User: The target is a type II toxin-antitoxin system RelE/ParE family toxin from Pseudomonadota.

Target sequence: MIRSFGDAWTKRLFDDEVVKRFQGIARPAKRKLEGLNAAHRLNDLAVPPSNRLERLQGRLKDFHSIRVNGQWRIIFRWIEGEPHEVQLLDHHR

Starting nanobody sequence: QVQLVESGGGLVQAGGSLRLSCTASGYSIRFLAMAWYRQAPGKERELVAAILTKGVTYYADSVKGRFTISRDNTKNTVSLQMDSLKPEDTAVYYCNAIDIDEGTFETRIFWGQGTQVTVSS

This is the structural model for those sequences.
């Protein structure tokens, strides 16, 4: 179960609010957030393989990511079996 | 060490049914996401169905409504009920498990030997 969000826009999207910056990606992003909310092990997030579950490097080394598509990702910390600081990011820059 | 052994494959007429079974040893599947993949000759191995640690299921569009994945953690077994089989379902079916160490992110992927399913027209 998602315990916290890293920004207000991602929380609003999860709460089914319209978020202008996420237009065009809201449905697939919401489905990935629901999958993250339902996960109990990191193993669960490796499915489907298109999630491309990764551990991030550098300043984000405590974060994991799953892909929404080639441009957008969700990052999160995995703490005691639960996702924290969940953020939907545009990895395009 | 996780070992996965599939059974239940065979030859069946189109429209028929088969039930595949995968039994794990060396580890409890209650901690694992389990999946069935298939590979037809000359094609890439593709995800057919998955069942997560708490029972959430996932299906490829091509099998939705026809196939059902289930797990029995007490028997350490995952199953695939395949109904309304079509010739295009012909493939080797593989049981799959992924183990991720949550502290180190070390990832291990386990595959069974595969079981042949042949659907004749």
């Amino acid at each position: 179960m998602i315990r916290s969000f890293g920004d207000a826009w991602t929380k609003r999207l999860f709460d089914d609010e319209v978020v202008k910056r996420f237009q065009g990606i809201a449905r697939p992003a919401k489905r990935k957030l629901e999958g993250l909310n339902a996960a109990h092990r990191l193993n669960d997030l490796a499915v489907p393989p298109s999630n491309r579950l990764e551990r991030l490097q550098g300043r984000l080394k405590d974060f994991h990511s799953i892909r929404v598509n080639g441009q957008w990702r969700i990052i999160f910390r995995w703490i005691e079996g639960e996702p924290h600081e969940v953020q939907l990011l545009d990895h395009h820059r | 060490q996780v070992q996965l052994v599939e059974s239940g494959g065979g030859l069946v007429q189109a429209g028929g049914s088969l039930r595949l079974s995968c039994t794990a040893s060396g580890y409890s599947i209650r901690f694992l996401a389990m999946a069935w993949y298939r590979q037809a000759p000359g094609k890439e191995r593709e995800l057919v169905a998955a069942i997560l640690t708490k029972g959430v299921t996932y299906y490829a569009d091509s099998v939705k409504g026809r196939f059902t994945i289930s797990r029995d953690n007490t028997k350490n077994t995952v199953s695939l009920q395949m109904d309304s089989l079509k010739p295009e379902d012909t493939a080797v079916y593989y049981c799959n498990a992924i183990d991720i160490d949550e502290g180190t992110f070390e990832t291990r992927i386990f595959w069974g030997q595969g079981t042949q399913v042949t659907v004749s027209s």

Expert: All structures and binding effects discussed here are computed predictions, not measurements.

User: Numbering sequentially along each chain, binder Thr53 in CDR2 rests against target Arg41 and Asp44, hydrogen-bonding to Asp44 through both backbone and side chain. Is the p.Thr53Ala mutant predicted to bind more strongly than the baseline, our starting design?

Expert: No, much more weakly. Ala53 only grazes target Asp44, and binder Phe31 loses its backbone hydrogen bond to target Asn43, although binder Tyr58 reaches target Val47. Threonine's hydroxyl and branched shape probably both help seat the loop.

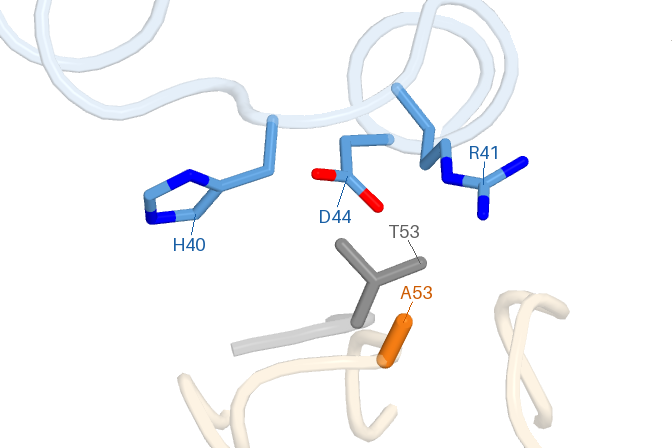
The p.Thr53Ala edit, with the old side chain gray, the new one orange, and target His40, Arg41 and Asp44 blue. Only one of the repeated predictions is pictured each time, with dashes for its possible hydrogen bonds; the text goes by what most predictions agree on, which may be fewer bonds.

User: In CDR1, Phe31 lies against target Arg41 and bonds through its backbone to target Asn43, which binder Leu32 brushes. Does p.Phe31Tyr with p.Leu32Glu hurt binding?

Expert: Yes, it hurts predicted binding. Glu32 gains a salt bridge to target Arg41 and a hydrogen bond to Asn43, while Tyr31 makes only a backbone bond to Arg41. The new polar contacts may not repay the lost packing.

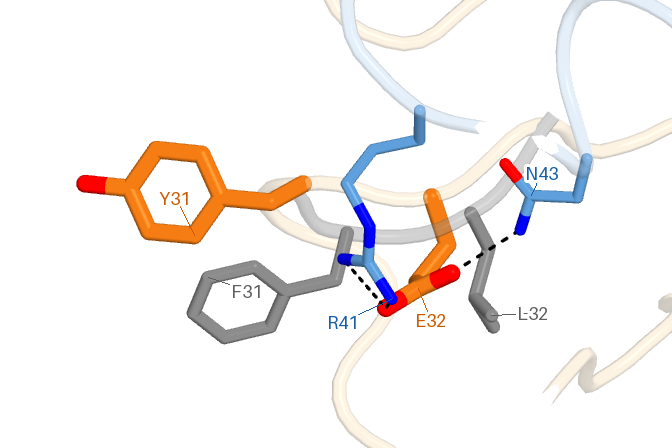
The p.Phe31Tyr and p.Leu32Glu edits beside target Arg41 and Asn43.

User: How is binding affected by p.Thr53Pro, replacing the threonine that bonds to target Asp44?

Expert: Very negatively, in the prediction. No reliable bound arrangement emerges. Proline has neither a hydroxyl nor a backbone NH to offer the carboxylate, and its ring may also distort CDR2.

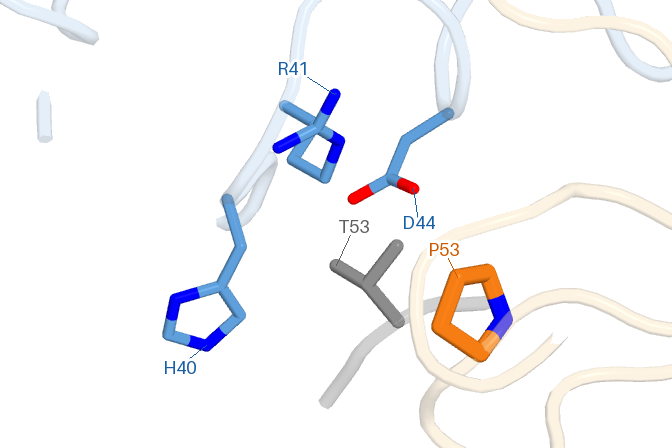
The p.Thr53Pro edit near target His40, Arg41 and Asp44.

User: In CDR3, Gly103 makes a backbone hydrogen bond to target Arg55, which binder Thr104 only skims. How should the mutant with p.Gly103Pro and p.Thr104Ser rank against the baseline?

Expert: Above it in predicted binding, so both edits enter the baseline. Their contacts are unchanged, while binder Ile98 gains packing against target Asn43. Proline may stiffen the loop in a useful shape, but neither edit can be credited alone.

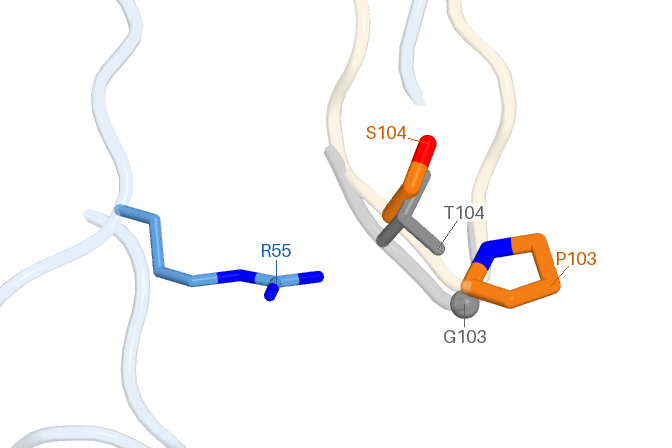
The p.Gly103Pro and p.Thr104Ser edits beside target Arg55.

User: Binder Thr53 holds target Asp44, and Tyr58, also in CDR2, hardly reaches target Gly35. Is the mutant with p.Thr53His and p.Tyr58Lys a stronger binder than the baseline?

Expert: No, it is predicted to be far weaker, with no dependable placement on the target. Histidine may fit poorly in threonine's space, though the lysine could contribute too.

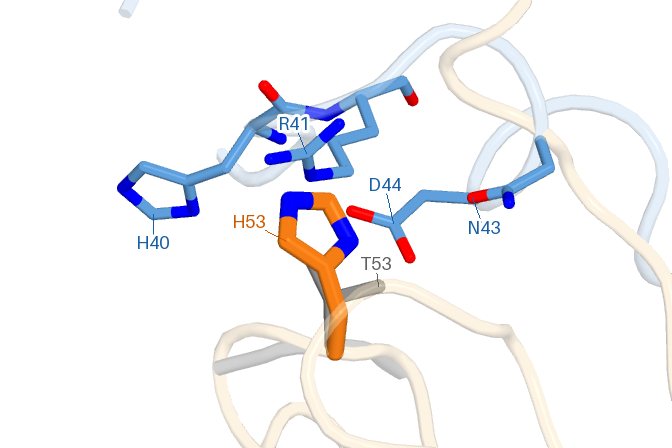
The p.Thr53His edit, overlaid on the earlier design's pose, with target His40, Arg41, Asn43 and Asp44.

User: Does p.Thr53Ser with p.Ser104Gly hurt binding? The old residues respectively bond to target Asp44 and graze target Arg55.

Expert: Yes, predicted binding suffers greatly, and the complex is too uncertain to assign contacts. Serine keeps a hydroxyl, so threonine's methyl group may matter, or glycine may loosen CDR3.

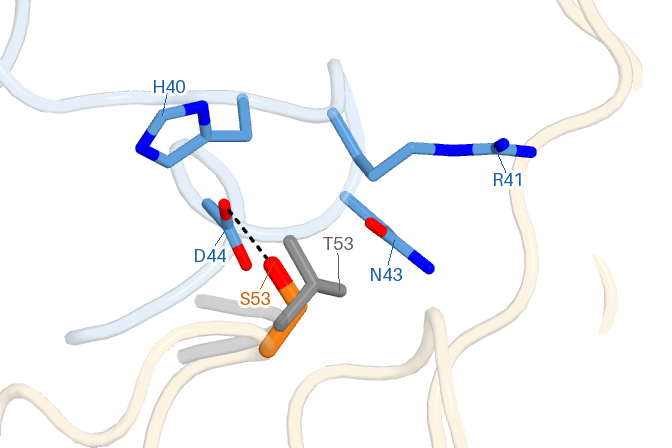
The p.Thr53Ser edit among target His40, Arg41, Asn43 and Asp44.

User: Binder Ser104 skims target Arg55, while its CDR3 neighbor Phe105 nestles among target Leu42, Leu53, Glu54, Arg55 and His64. How is binding affected by p.Ser104Arg with p.Phe105Leu?

Expert: Negatively, by a large predicted margin, leaving no trustworthy pose. Leucine probably fills the ring's site incompletely, and the added arginine might repel target Arg55.

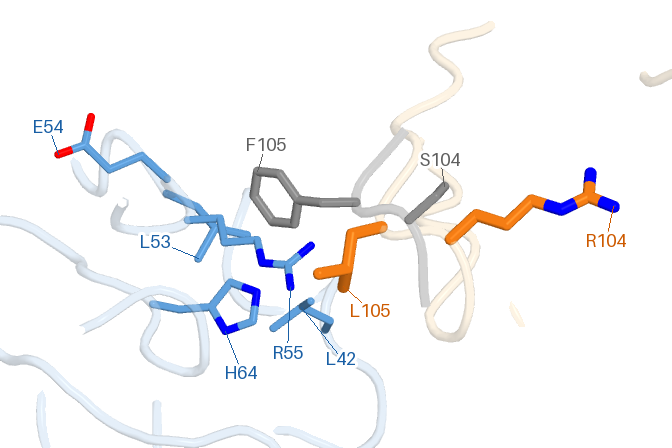
The p.Phe105Leu and p.Ser104Arg edits with target Leu42, Leu53, Glu54, Arg55 and His64.

User: How should p.Thr53Arg with p.Ser104Ala rank, given Thr53's contacts with target Arg41 and Asp44 and Ser104's faint one with target Arg55?

Expert: Far below the baseline in predicted binding, without a convincing docked structure. Arginine could in principle pair with Asp44, but is probably too long here and brings positive charge near Arg41. The alanine's share is unresolved.

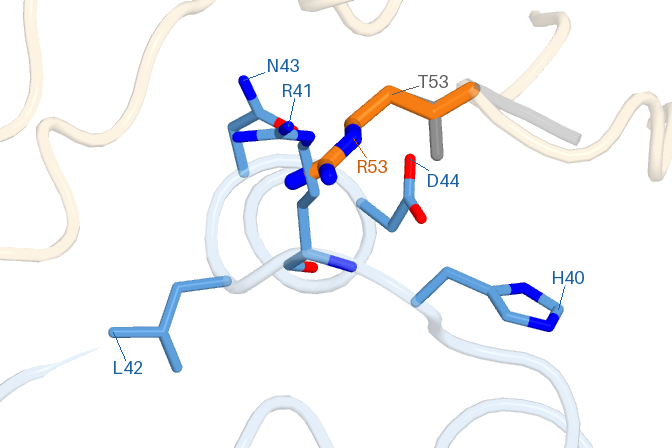
The p.Thr53Arg edit, overlaid on the earlier design's pose, with target His40 through Asp44.

User: Binder Tyr58 scarcely meets target Gly35, and Ile109 in CDR3 has no consistent target contact. Is the mutant with p.Tyr58Ile and p.Ile109Glu a stronger binder?

Expert: Yes, it is predicted to be stronger, and both edits join the baseline. Ile58 packs against target Val47, Glu109 finds no steady partner, and binder Ile98 loses its packing with target Asn43. The hydrophobic pairing with Val47 is a plausible cause, though the edits are not separated.

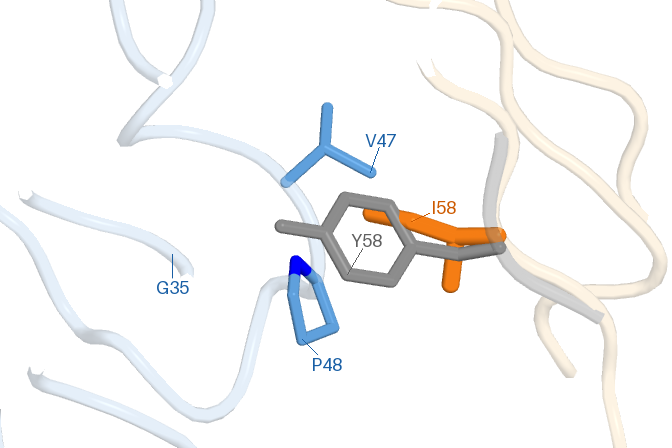
The p.Tyr58Ile edit near target Gly35, Val47 and Pro48.

User: In CDR2, Lys54 leans on target His40 and Val56 brushes target Ala38. Does p.Lys54Phe with p.Val56Ile hurt binding?

Expert: Yes, it badly hurts computed binding. Phe54 spreads across target Ala38, Ala39, His40 and Asp44, Ile56 still only brushes Ala38, and binder Ala50 loses a contact with target Val47. These contacts do not explain so large a drop.

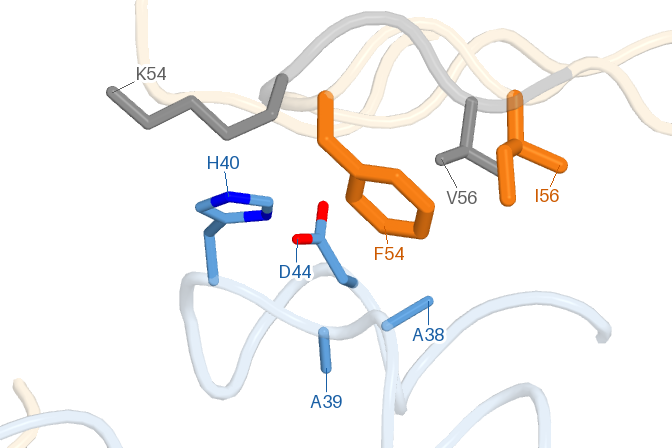
The p.Lys54Phe and p.Val56Ile edits with target Ala38, Ala39, His40 and Asp44.

User: Binder Thr53 bonds to target Asp44, and Ile100 in CDR3 sits against target Leu42 and Asn43. How is binding affected by p.Thr53Val with p.Ile100Val?

Expert: Negatively, as modelled. Both valines keep their packing partners, and Val53 retains the backbone bond to Asp44, but the side-chain bond disappears, as does binder Ile98's backbone bond to target Asn43. Valine seems to mimic threonine's shape without replacing its hydroxyl, although shortening Ile100 may also cost something.

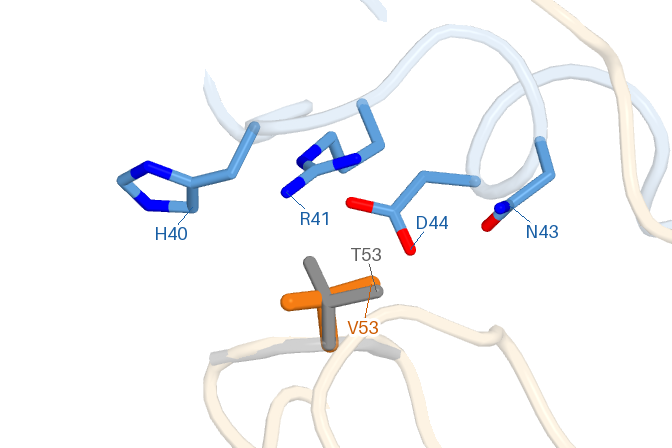
The p.Thr53Val edit beside target His40, Arg41, Asn43 and Asp44.

User: Ala33 in CDR1 makes a backbone hydrogen bond to target Asn43, and Leu52 in CDR2 rests on target Asp44. Where should p.Ala33Gly with p.Leu52Val rank?

Expert: Far below the baseline in expected binding, with no well-defined complex. Trimming both side chains may leave a gap over this part of the target, and glycine may make CDR1 floppier.

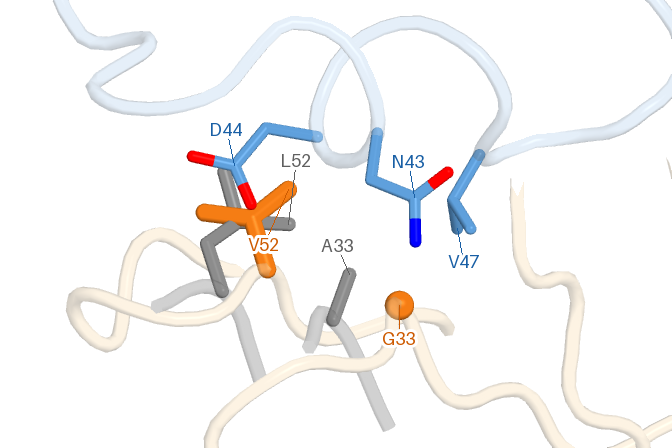
The p.Ala33Gly and p.Leu52Val edits near target Asn43, Asp44 and Val47.

User: Binder Phe105 contacts target Leu42, Leu53, Glu54, Arg55 and His64. Is the p.Phe105Val mutant a stronger binder than the baseline?

Expert: No, its predicted binding is much weaker. Val105 reaches only Arg55 and His64, and a backbone bond gained between binder Ile100 and target Asn43 does not compensate. This single edit suggests that the large ring is needed to reach the target's two leucines.

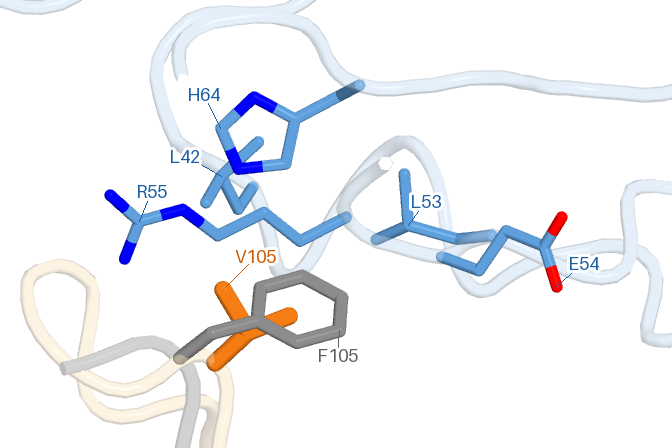
The p.Phe105Val edit among target Leu42, Leu53, Glu54, Arg55 and His64.

User: Does p.Ala33Thr hurt binding, replacing the alanine whose backbone bonds to target Asn43?

Expert: No, it is predicted to help, and it joins the baseline. Thr33 hydrogen-bonds to the backbones and side chains of target Asn43 and Asp44, and packs against both and Val47. Binder Asp99 gains a salt bridge to target Arg41. At target Asn43, binder Ile100 gains a backbone bond, while Ile98 trades one for packing. A small, branched hydroxyl side chain apparently fills the space while satisfying nearby polar groups.

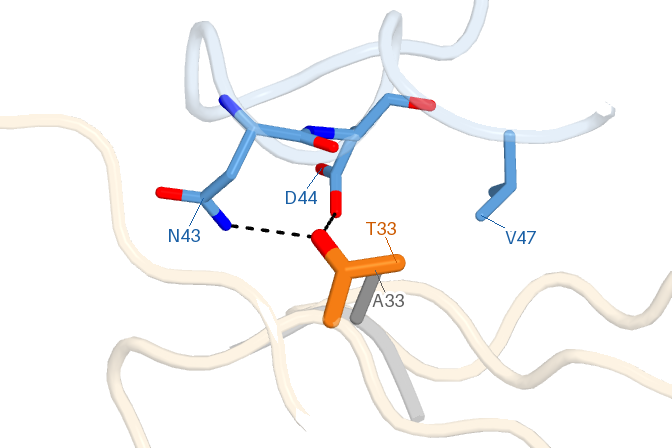
The p.Ala33Thr edit with target Asn43, Asp44 and Val47.

User: Binder Phe31 now lies against target Arg41 and makes backbone bonds to it and Asn43, while binder Leu52 covers target Asp44. How is binding affected by p.Phe31Asp with p.Leu52Lys?

Expert: Very negatively, according to the prediction. Asp31 forms a salt bridge with Arg41, and Lys52 bonds to Asp44's backbone. However, binder Thr33 exchanges its side-chain bonds and packing with target Asn43 for a backbone bond. Stripping water from the new charges may cost more than their pairings return.

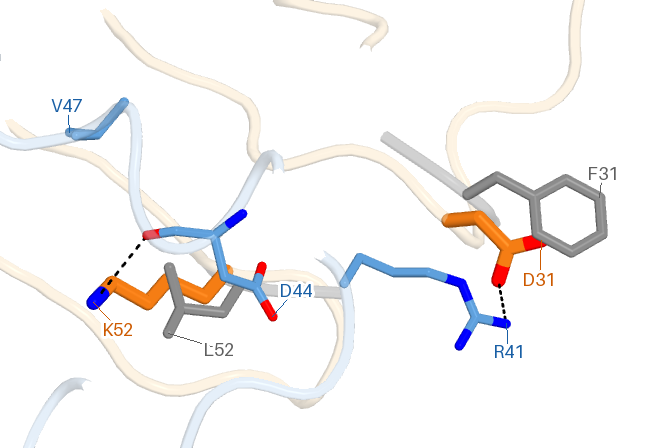
The p.Phe31Asp and p.Leu52Lys edits beside target Arg41, Asp44 and Val47.

User: At those same positions, facing target Arg41 and Asp44, how should p.Phe31His with p.Leu52Val rank?

Expert: Far below the baseline in computed binding. Both keep their packing partners, but His31 lacks the backbone bond to Arg41. Binder Thr33, Tyr37 and Ile98 lose packing with target Asp44, Pro49 and Asn43 respectively. The smaller side chains may let the binder sit less snugly.

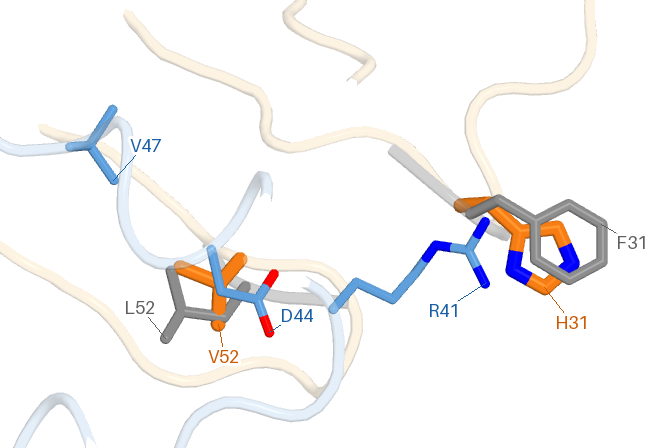
The p.Phe31His and p.Leu52Val edits beside target Arg41, Asp44 and Val47.

User: Binder Thr33 engages target Asn43, Asp44 and Val47, and binder Thr53 also bonds to Asp44. Is the mutant with p.Thr33Phe and p.Thr53Ser a stronger binder?

Expert: No, it is expected to be far weaker, and its placement is unreliable. Phenylalanine removes a hydroxyl and probably crowds the site, while serine may supply too little packing.

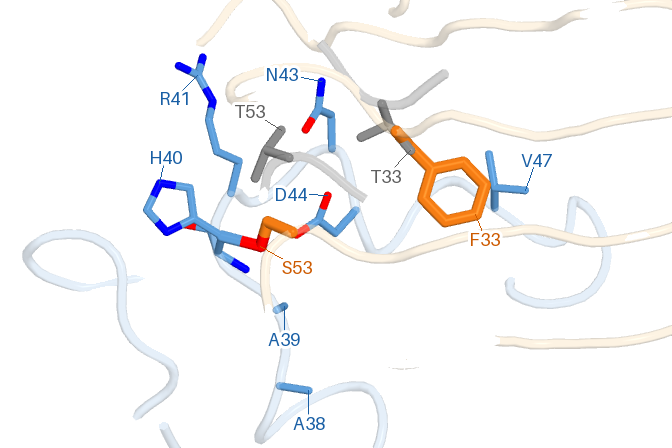
The p.Thr33Phe and p.Thr53Ser edits with target residues including Arg41, Asn43, Asp44 and Val47.

User: Binder Ile100 touches target Leu42 and Asn43, and binder Phe105 spans target Leu42, Leu53, Glu54, Arg55 and His64. Does p.Ile100Val with p.Phe105Tyr hurt binding?

Expert: Yes, it hurts modelled binding. Val100 keeps its contacts, but Tyr105 loses Leu53 and Glu54, and binder Pro103 loses its backbone bond to target Arg55. The added hydroxyl may displace the ring, though the valine could share responsibility.

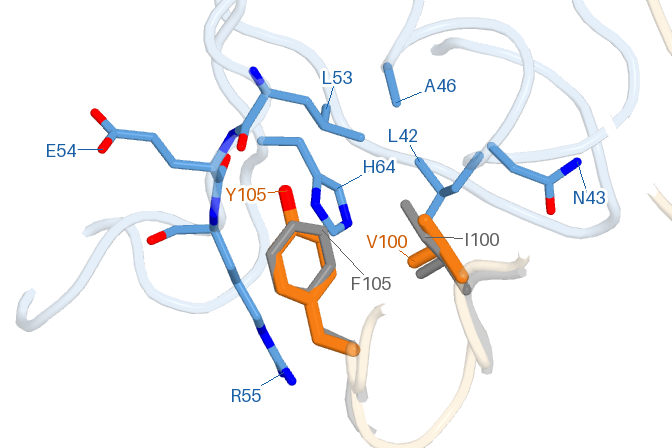
The p.Phe105Tyr and p.Ile100Val edits with target residues including Leu42, Asn43, Leu53, Arg55 and His64.

User: Which design comes out best overall?

Expert: The one carrying p.Ala33Thr, p.Tyr58Ile, p.Gly103Pro, p.Thr104Ser and p.Ile109Glu. It is predicted to bind far better than the start, with a confidently modelled interface.

Final sequence: QVQLVESGGGLVQAGGSLRLSCTASGYSIRFLTMAWYRQAPGKERELVAAILTKGVTIYADSVKGRFTISRDNTKNTVSLQMDSLKPEDTAVYYCNAIDIDEPSFETREFWGQGTQVTVSS

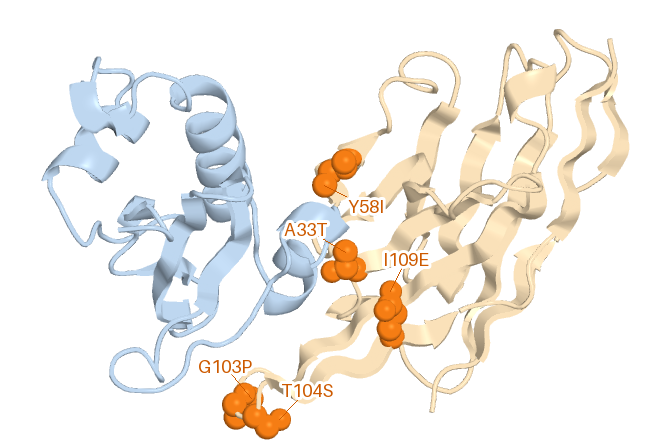
The whole final complex, with the target pale blue, the binder pale orange, and side chains that differ from the start as orange spheres.

User: What does this target want from a binder?

Expert: The predictions favor compact hydrogen-bonding side chains against target Asn43 and Asp44, specifically threonines at binder positions 33 and 53. They also favor phenylalanine at binder position 105, reaching target Leu42 and Leu53. Single edits support all three choices.

Less certainly, because the evidence comes from paired edits, they favor hydrophobic support from binder Phe31, Leu52, Ile58 and Ile100, keeping binder Lys54 beside target His40, and binder Pro103 where the backbone meets target Arg55.

They argue against replacing binder Thr53, even with similar residues, and against shrinking Phe105 or adding a hydroxyl to it. Mutants with glycine or a bulky ring at position 33 also fare poorly, as do those that trade the hydrophobic residues around target Arg41 and Asp44 for charged ones, even when a salt bridge forms.